Mutating a nanobody against a bacterial multi-ubiquitin domain-containing protein

The site on this target poses a problem of mixed chemistry. Its strands and loops set proline, phenylalanine and isoleucine beside lysine, asparagine and histidine, so a binder has to cover greasy surface while accommodating the polar groups around it.

Target: MSNEHAKNGNDFTPIIIDNKPYKAPKSPMTGSELRALAVPPIASDYELWLEMPGDDDDKIADNQAVELKPGMHFYSVLGQINPGASDGTL

Starting nanobody: QVQLVQSGGGLVQAGGSLRLSCAASVRDILLDLVGWYRQAPGKQRELVADIFRDGETYYADSGKGRFTISRDNAKNTVYLQMNRLKPEDTAVYYCHAFSPRGRFGEAWGQGTQVTVSS

A model of the two together, with the target as the first chain:
Amino acid sequence: MSNEHAKNGNDFTPIIIDNKPYKAPKSPMTGSELRALAVPPIASDYELWLEMPGDDDDKIADNQAVELKPGMHFYSVLGQINPGASDGTL
Amino acid sequence: QVQLVQSGGGLVQAGGSLRLSCAASVRDILLDLVGWYRQAPGKQRELVADIFRDGETYYADSGKGRFTISRDNAKNTVYLQMNRLKPEDTAVYYCHAFSPRGRFGEAWGQGTQVTVSS
Repeated sequence: MSNEHAKNGNDFTPIIIDNKPYKAPKSPMTGSELRALAVPPIASDYELWLEMPGDDDDKIADNQAVELKPGMHFYSVLGQINPGASDGTL
Repeated sequence: QVQLVQSGGGLVQAGGSLRLSCAASVRDILLDLVGWYRQAPGKQRELVADIFRDGETYYADSGKGRFTISRDNAKNTVYLQMNRLKPEDTAVYYCHAFSPRGRFGEAWGQGTQVTVSS
């Protein structure tokens, strides 16, 4: 059965990544999907963060689902490169 | 430093219309994403509508079908056409633009009062 109940009038959620606006095509999106949405894509040696006005900002893990709201501001920060836990699989 | 100058607003009867305007006061265009937010007394500021540089739009449910956001690149101006206004649309309306130039972060207009009488 088709999901013909599309969002009327809105095909995306407007968000900010690294001071640039993007059209998020779905909600939620994972950290990996958010990294890939950016142009250029956010490389693995950067951390992805969600700005939280009035609170500590949230670091977003690659598999973490984020429910998107319009105007959310994400930013990347060159992290400490410690790939062992995530890149150690063969 | 980026300034957004708002015009329009005022008092209108329910069912009436208003058009809000928001113009950047600097020569460089800072309209990657421009939005309208509103804040009623005692309530949190909420998004009304956004428009991207390519003209694609997002509407919050509160004004969907009644409000239209548009831009005129020749005048460096963004508009919010508000139709079939209701008393619950009474609020201070702010335009907001994201600007990677000048001061880091966001630019906000000075705010404009919209009052809808029943």

Numbering is sequential along each chain and follows no antibody scheme. All structures and binding outcomes here are computer predictions, with nothing measured. Each round mutates the baseline, the best design so far.

The first round combines E56Y in CDR2 with F104I in CDR3. E56 lies against target F12 and forms a salt bridge with target K23, while F104 has no steady contact. Once both mutations are made, the predicted interaction is severely undermined. The model cannot place the variant confidently. Losing the charge opposite K23 is a plausible cause, though F104I may contribute.

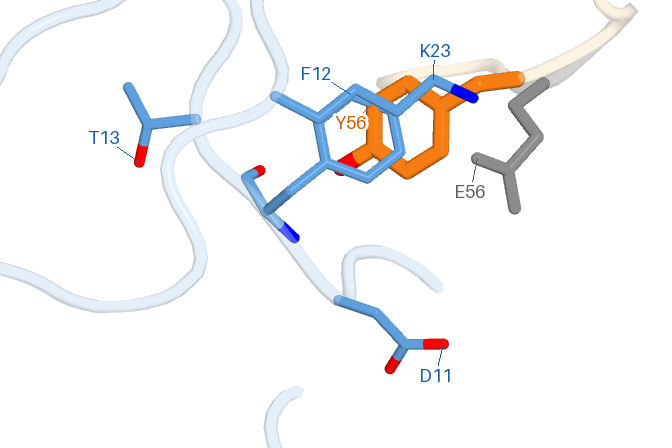
E56Y laid onto the earlier pose near target F12 and K23, with the old side chain gray, the new one orange and target residues blue. Only one of the repeated predictions is pictured each time, with dashes for its possible hydrogen bonds; the description keeps to bonds found in a majority of the models.

The next round tries E56D and F104H at the same two positions, the partner of target K23 and the idle phenylalanine. The change is predicted to help binding, and both mutations enter the baseline. D56 keeps the salt bridge and the packing on target F12 and K23, while H104 finds no steady partner. The shorter acid evidently fits, but the contacts do not explain the gain.

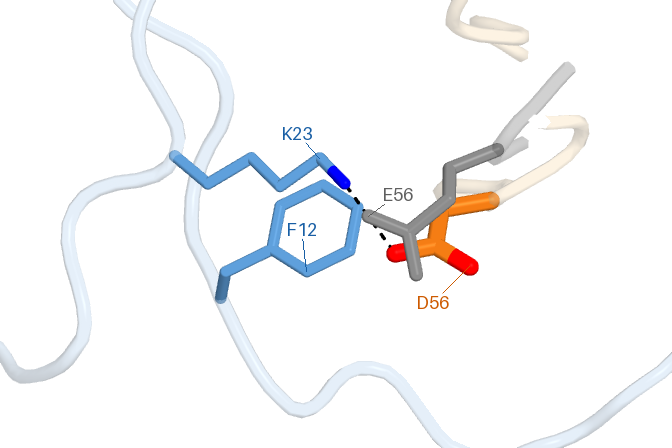
E56D with target F12 and K23.

Y58M replaces a CDR2 ring that rests on target N10, F12, T13, P14 and P70. The predicted effect on binding is strongly unfavorable, and no reliable pose emerges. A flexible methionine probably cannot replace the flat face that an aromatic ring offers to phenylalanine and proline.

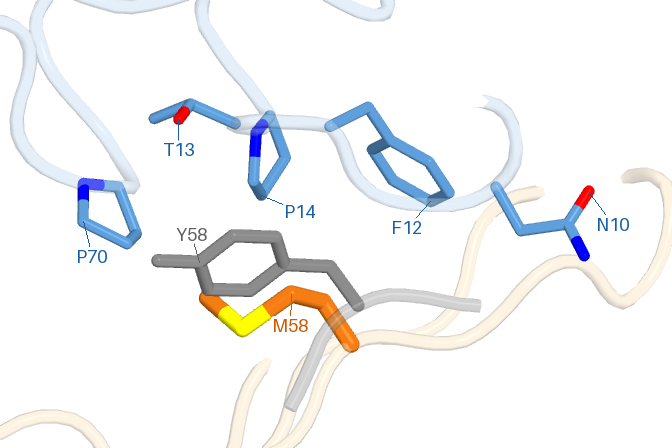
Y58M with target N10, F12, T13, P14 and P70.

Y58F removes only that ring's hydroxyl, and comes with D32L in CDR1, where D32 touches target P21. Per the model, binding moves downward from the baseline. L32 still meets P21, and F58 keeps the tyrosine's neighbors apart from target T13. Such small contact changes do not show which mutation is responsible.

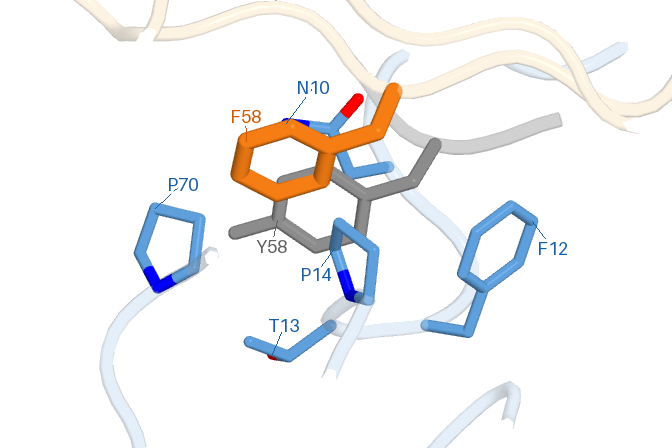
Y58F with target N10, F12, T13, P14 and P70.

F98L alters a CDR3 residue lying against target I16 and N19. With F98L, the modelled complex seems more tightly bound, and the mutation is carried forward. L98 contacts target I16 and P21, while binder D50 leaves target P14 and binder F52 leaves target Y22. A smaller, branched side chain may fit this nonpolar patch better, enough to outweigh those losses.

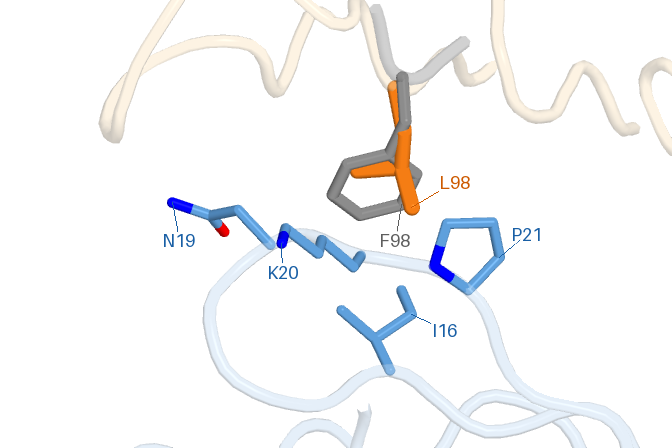
F98L with target I16, N19, K20 and P21.

Y58F now appears with G105E in CDR3. Y58 covers target N10, F12, P14 and P70, and G105 has no steady contact. Once the pair is introduced, the predicted interaction is strengthened, and both join the baseline. F58 holds F12, P14 and P70 and trades N10 for target N8. E105 only grazes target N19, but binder H104 now makes a backbone hydrogen bond to N19 and lies against it and target K20. Replacing a flexible glycine may settle the loop, though neither mutation is tested alone.

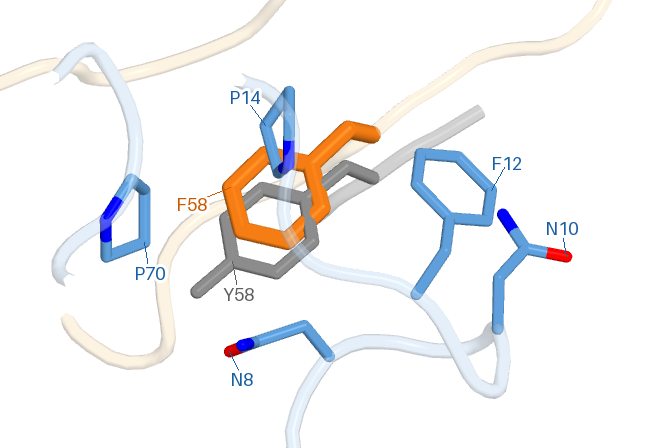
Y58F with target N8, N10, F12, P14 and P70.

The following round pairs Y59K with E106D. Y59 in CDR2 just brushes target N8, and E106 in CDR3 hydrogen-bonds to target H73. The change is predicted to hurt binding badly. K59 gains a backbone hydrogen bond to target N10, but D106 has no steady partner and binder L98 loses target N19. Aspartate may be too short to reach the histidine.

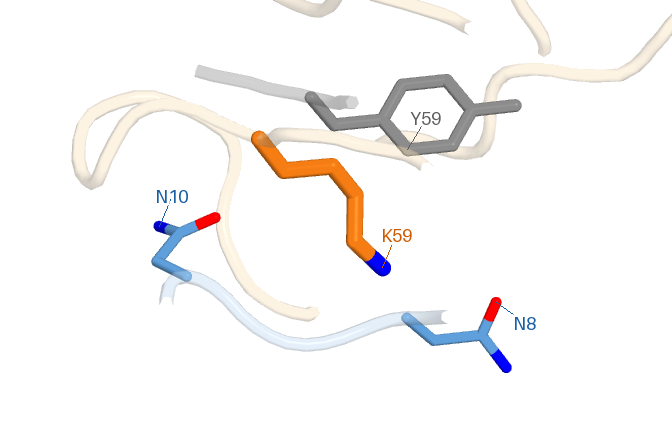
Y59K with target N8 and N10.

P100L replaces a CDR3 proline that has no steady contact with the target. Its computed effect on binding is unfavorable. L100 finds no partner either, and the bond from binder E106 to target H73 disappears. Proline restricts the backbone, so it may serve by holding the loop in shape.

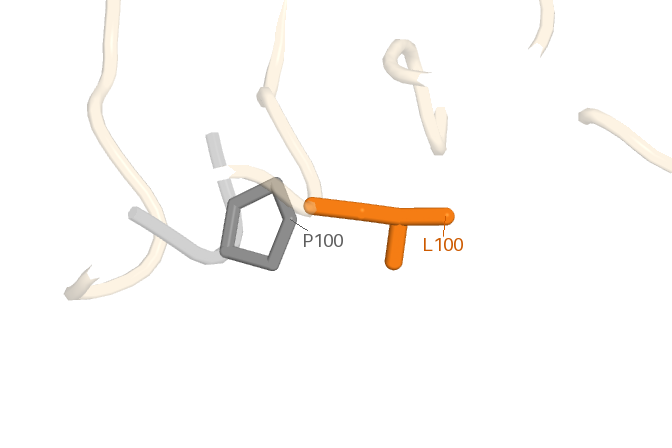
P100L, with no target residue close enough to draw.

D32E, which lengthens the acid touching target P21, is then combined with P100L at the noncontacting proline. Modelled binding moves sharply downward. E32 stays on P21, L100 remains unengaged, and binder L98 loses target K20. The drop exceeds that of P100L alone, suggesting that the longer acid adds a cost.

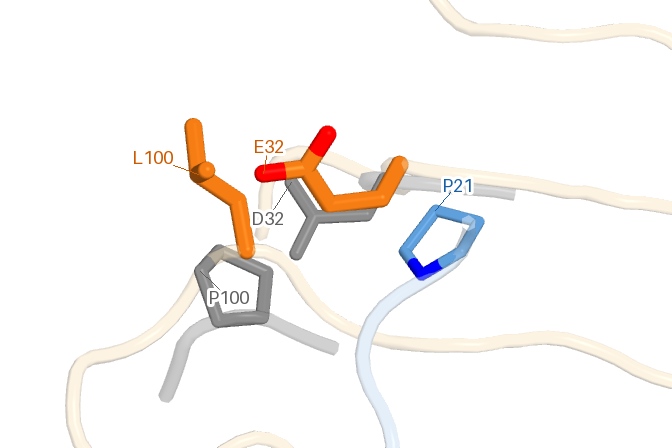
D32E and P100L with target P21.

V34M in CDR1 is the next companion for P100L, and neither original residue steadily touches the target. With this pair, the predicted complex seems far more loosely bound. L100 now reaches target K20 and binder K64 hydrogen-bonds to the backbone of target N8, while M34 has no steady contact. These added contacts leave the loss unexplained; methionine may disturb the nanobody's own packing.

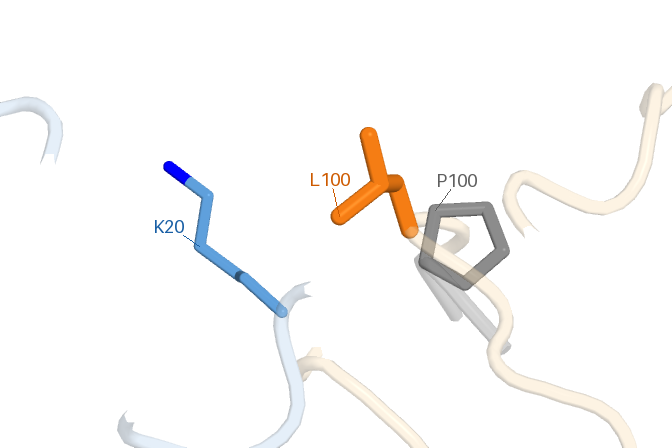
P100L with target K20.

Another round takes D32E, at the contact with target P21, together with G102D, at a CDR3 glycine with no steady partner. Once they are made, the computed interaction is greatly weakened. E32 keeps P21, D102 engages nothing, and binder E106 loses its bond to target H73. The loop may need glycine's backbone freedom, but D32E clouds that reading.

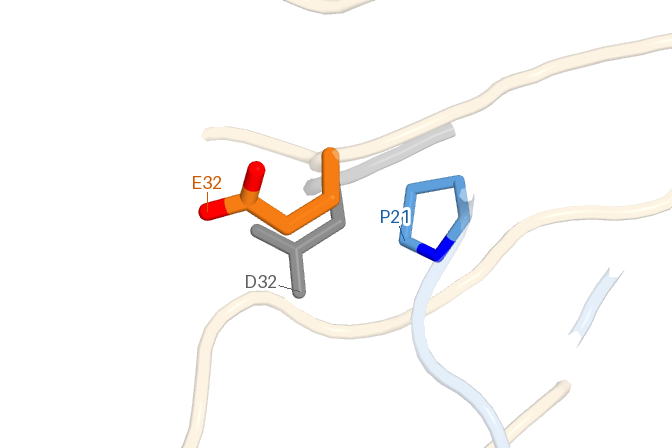
D32E with target P21.

D32E is also tried with R103I. D32 rests on target P21, and R103 in CDR3 makes no lasting contact. This change is predicted to hurt binding. E32 remains on P21, I103 is unengaged, and the bond between binder E106 and target H73 is again absent. That bond appears sensitive to changes elsewhere in CDR3, although either mutation could carry the cost.

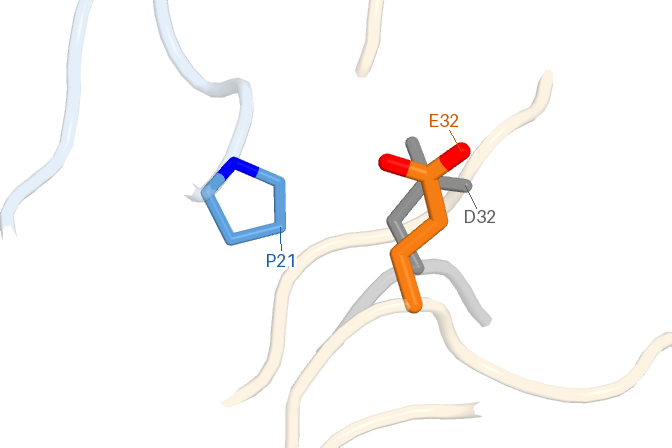
D32E beside target P21.

F52Q and H104Y alter two well-connected residues. F52 in CDR2 spans target F12, P14, P21 and K23, while H104 lies along target N19 and K20, its backbone bonded to N19. The predicted effect is highly unfavorable. The nanobody adopts a different pose, with Q52 against target G71 and Y104 out of steady contact. A polar amide is probably a poor substitute for a ring on that largely nonpolar patch.

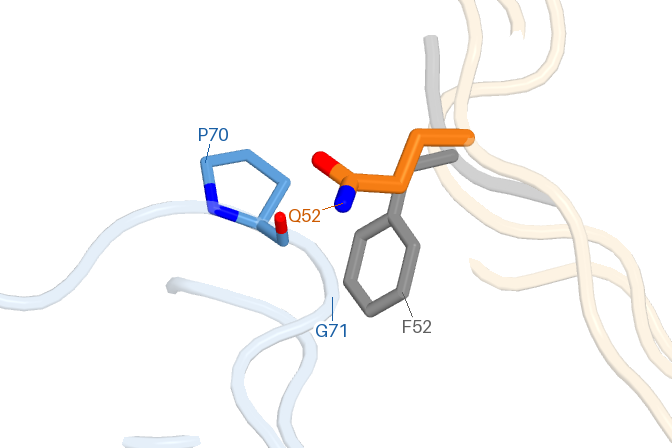
F52Q with target P70 and G71, the old binder laid onto the new pose.

D32E and D56F change the acid on target P21 and the acid salt-bridged to target K23. Per the model, binding falls far below the baseline. No dependable pose is found. As with tyrosine earlier, a ring at 56 leaves the lysine without one of its counter-charges, which may explain part of the loss.

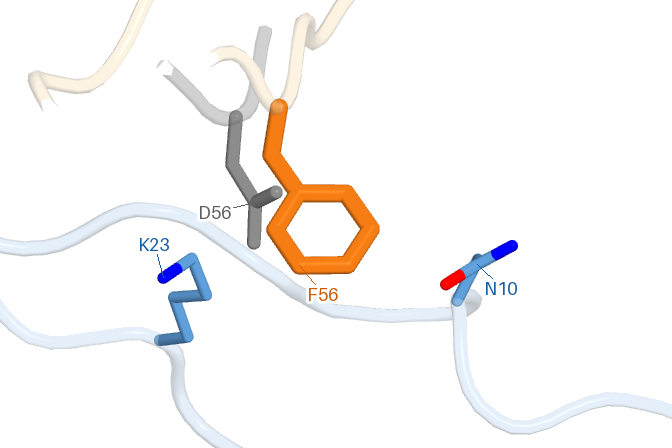
D56F with target N10 and K23.

F52L and L98Y shrink one hydrophobic contact and enlarge another. F52 covers target F12, P14, P21 and K23, and L98 covers target I16, N19, K20 and P21. With both mutations, the modelled complex seems much more loosely bound, and its arrangement is uncertain. Leucine may cover too little at 52, and tyrosine may crowd 98, consistent with the earlier preference for leucine over phenylalanine there.

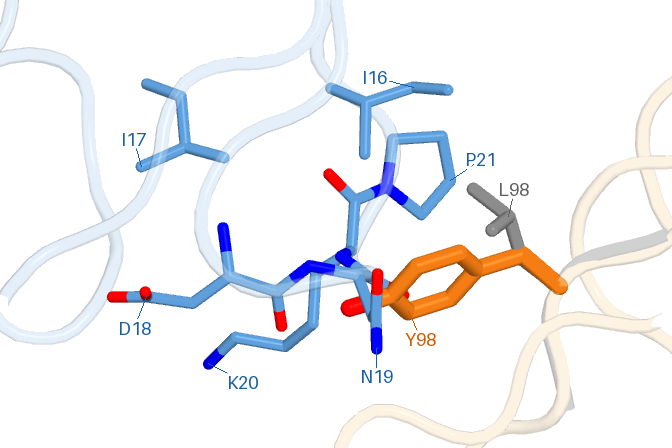
L98Y laid onto the earlier pose, with target I16, N19, K20 and P21 among the residues drawn.

D54Y and H104S come next. D54 in CDR2 also forms a salt bridge with target K23, and H104 contacts target N19 and K20. Once these are made, the predicted interaction is heavily undermined. Y54 has no steady contact and S104 barely reaches N19, although binder Y37 picks up target G71. Losing the salt bridge, the histidine's contacts or both could account for the drop.

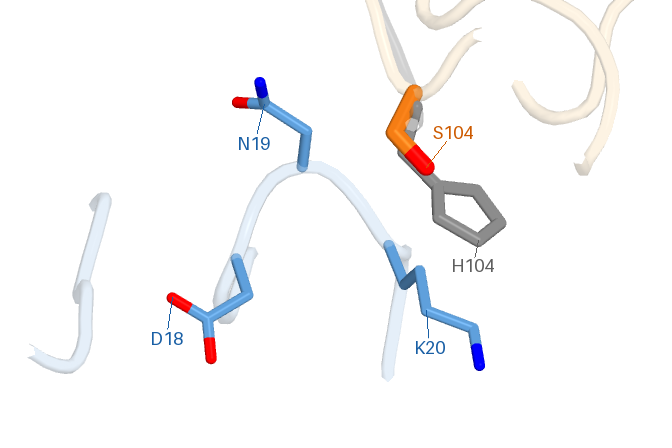
H104S with target D18, N19 and K20.

I29V trims a CDR1 residue with no steady target contact. The change is predicted to be roughly neutral for binding, and the baseline keeps I29. V29 makes no contact either, so a conservative swap here probably leaves the interface undisturbed.

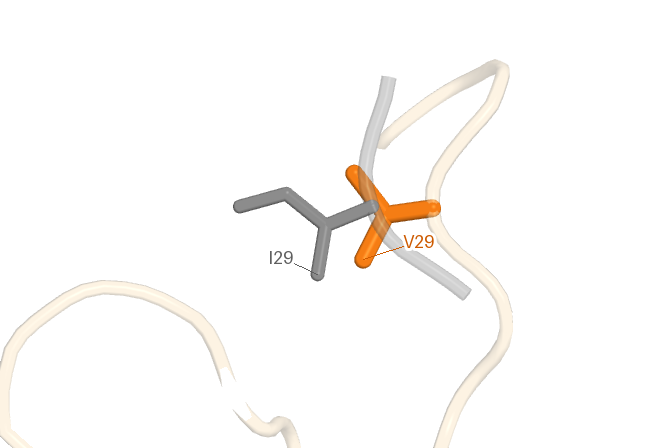
I29V, with no target residue near enough to show.

D56M and E106L replace two acids, the partners of target K23 and H73 respectively, with nonpolar side chains. The computed effect on binding is very unfavorable, and the model settles on no convincing pose. Neither new side chain can form a salt bridge or a comparable hydrogen bond, which likely matters, though their shares cannot be separated.

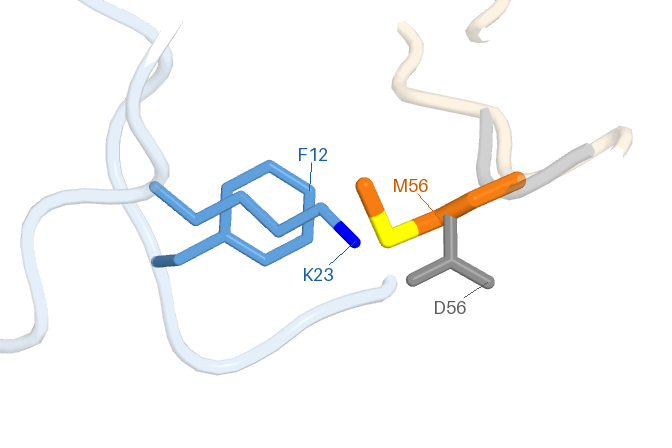
D56M laid onto the earlier pose, with target F12 and K23.

D32W is paired with T57H. D32 touches target P21, and T57 in CDR2 skims target N10 and F12. Modelled binding moves steeply downward. W32 loses steady contact, and H57 only brushes target K7 and F12. Tryptophan may be too bulky to sit beside P21, but the histidine could also be responsible.

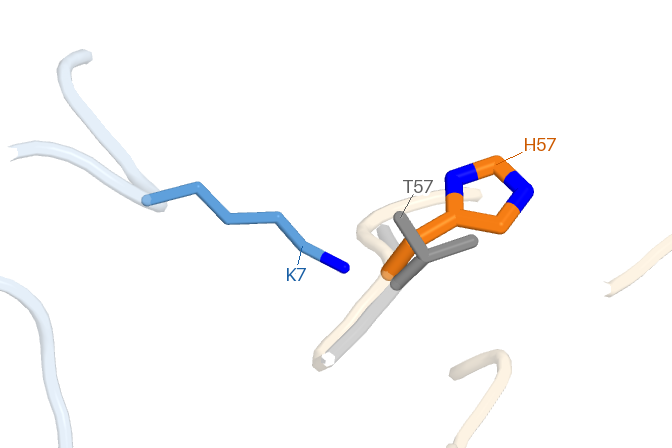
T57H with target K7.

The best design overall carries E56D, Y58F, F98L, F104H and G105E. It is predicted to bind far better than the starting nanobody, with moderate confidence in the modelled interface.

Final nanobody: QVQLVQSGGGLVQAGGSLRLSCAASVRDILLDLVGWYRQAPGKQRELVADIFRDGDTFYADSGKGRFTISRDNAKNTVYLQMNRLKPEDTAVYYCHALSPRGRHEEAWGQGTQVTVSS

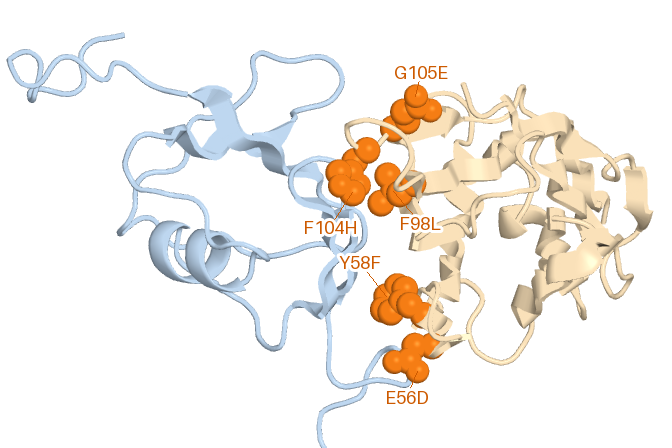
The whole final complex, with the target pale blue, the binder pale orange and side chains that differ from the start as orange spheres.

Against this target, the predictions favor aromatic rings at binder positions 52 and 58, covering target F12 and P14 and extending to P21 and P70. Binder L33 and L47 add packing on those outer prolines. At 98, leucine is favored over phenylalanine beside target I16 and P21. Around this core, the predictions favor aspartates at 54 and 56 facing target K23, histidine at 104 along target N19 and K20, and glutamate at 106 reaching target H73. The best design also has glutamate at 105. Much of this evidence comes from paired mutations, so individual contributions remain uncertain.

The predictions argue against removing either ring, putting neutral side chains opposite target K23, or shortening or neutralizing binder E106. Every variant that replaces binder D32 also fares worse, though always alongside another mutation. Residues without steady contacts are not necessarily free to change: the model favors keeping binder P100, probably for the shape it gives CDR3.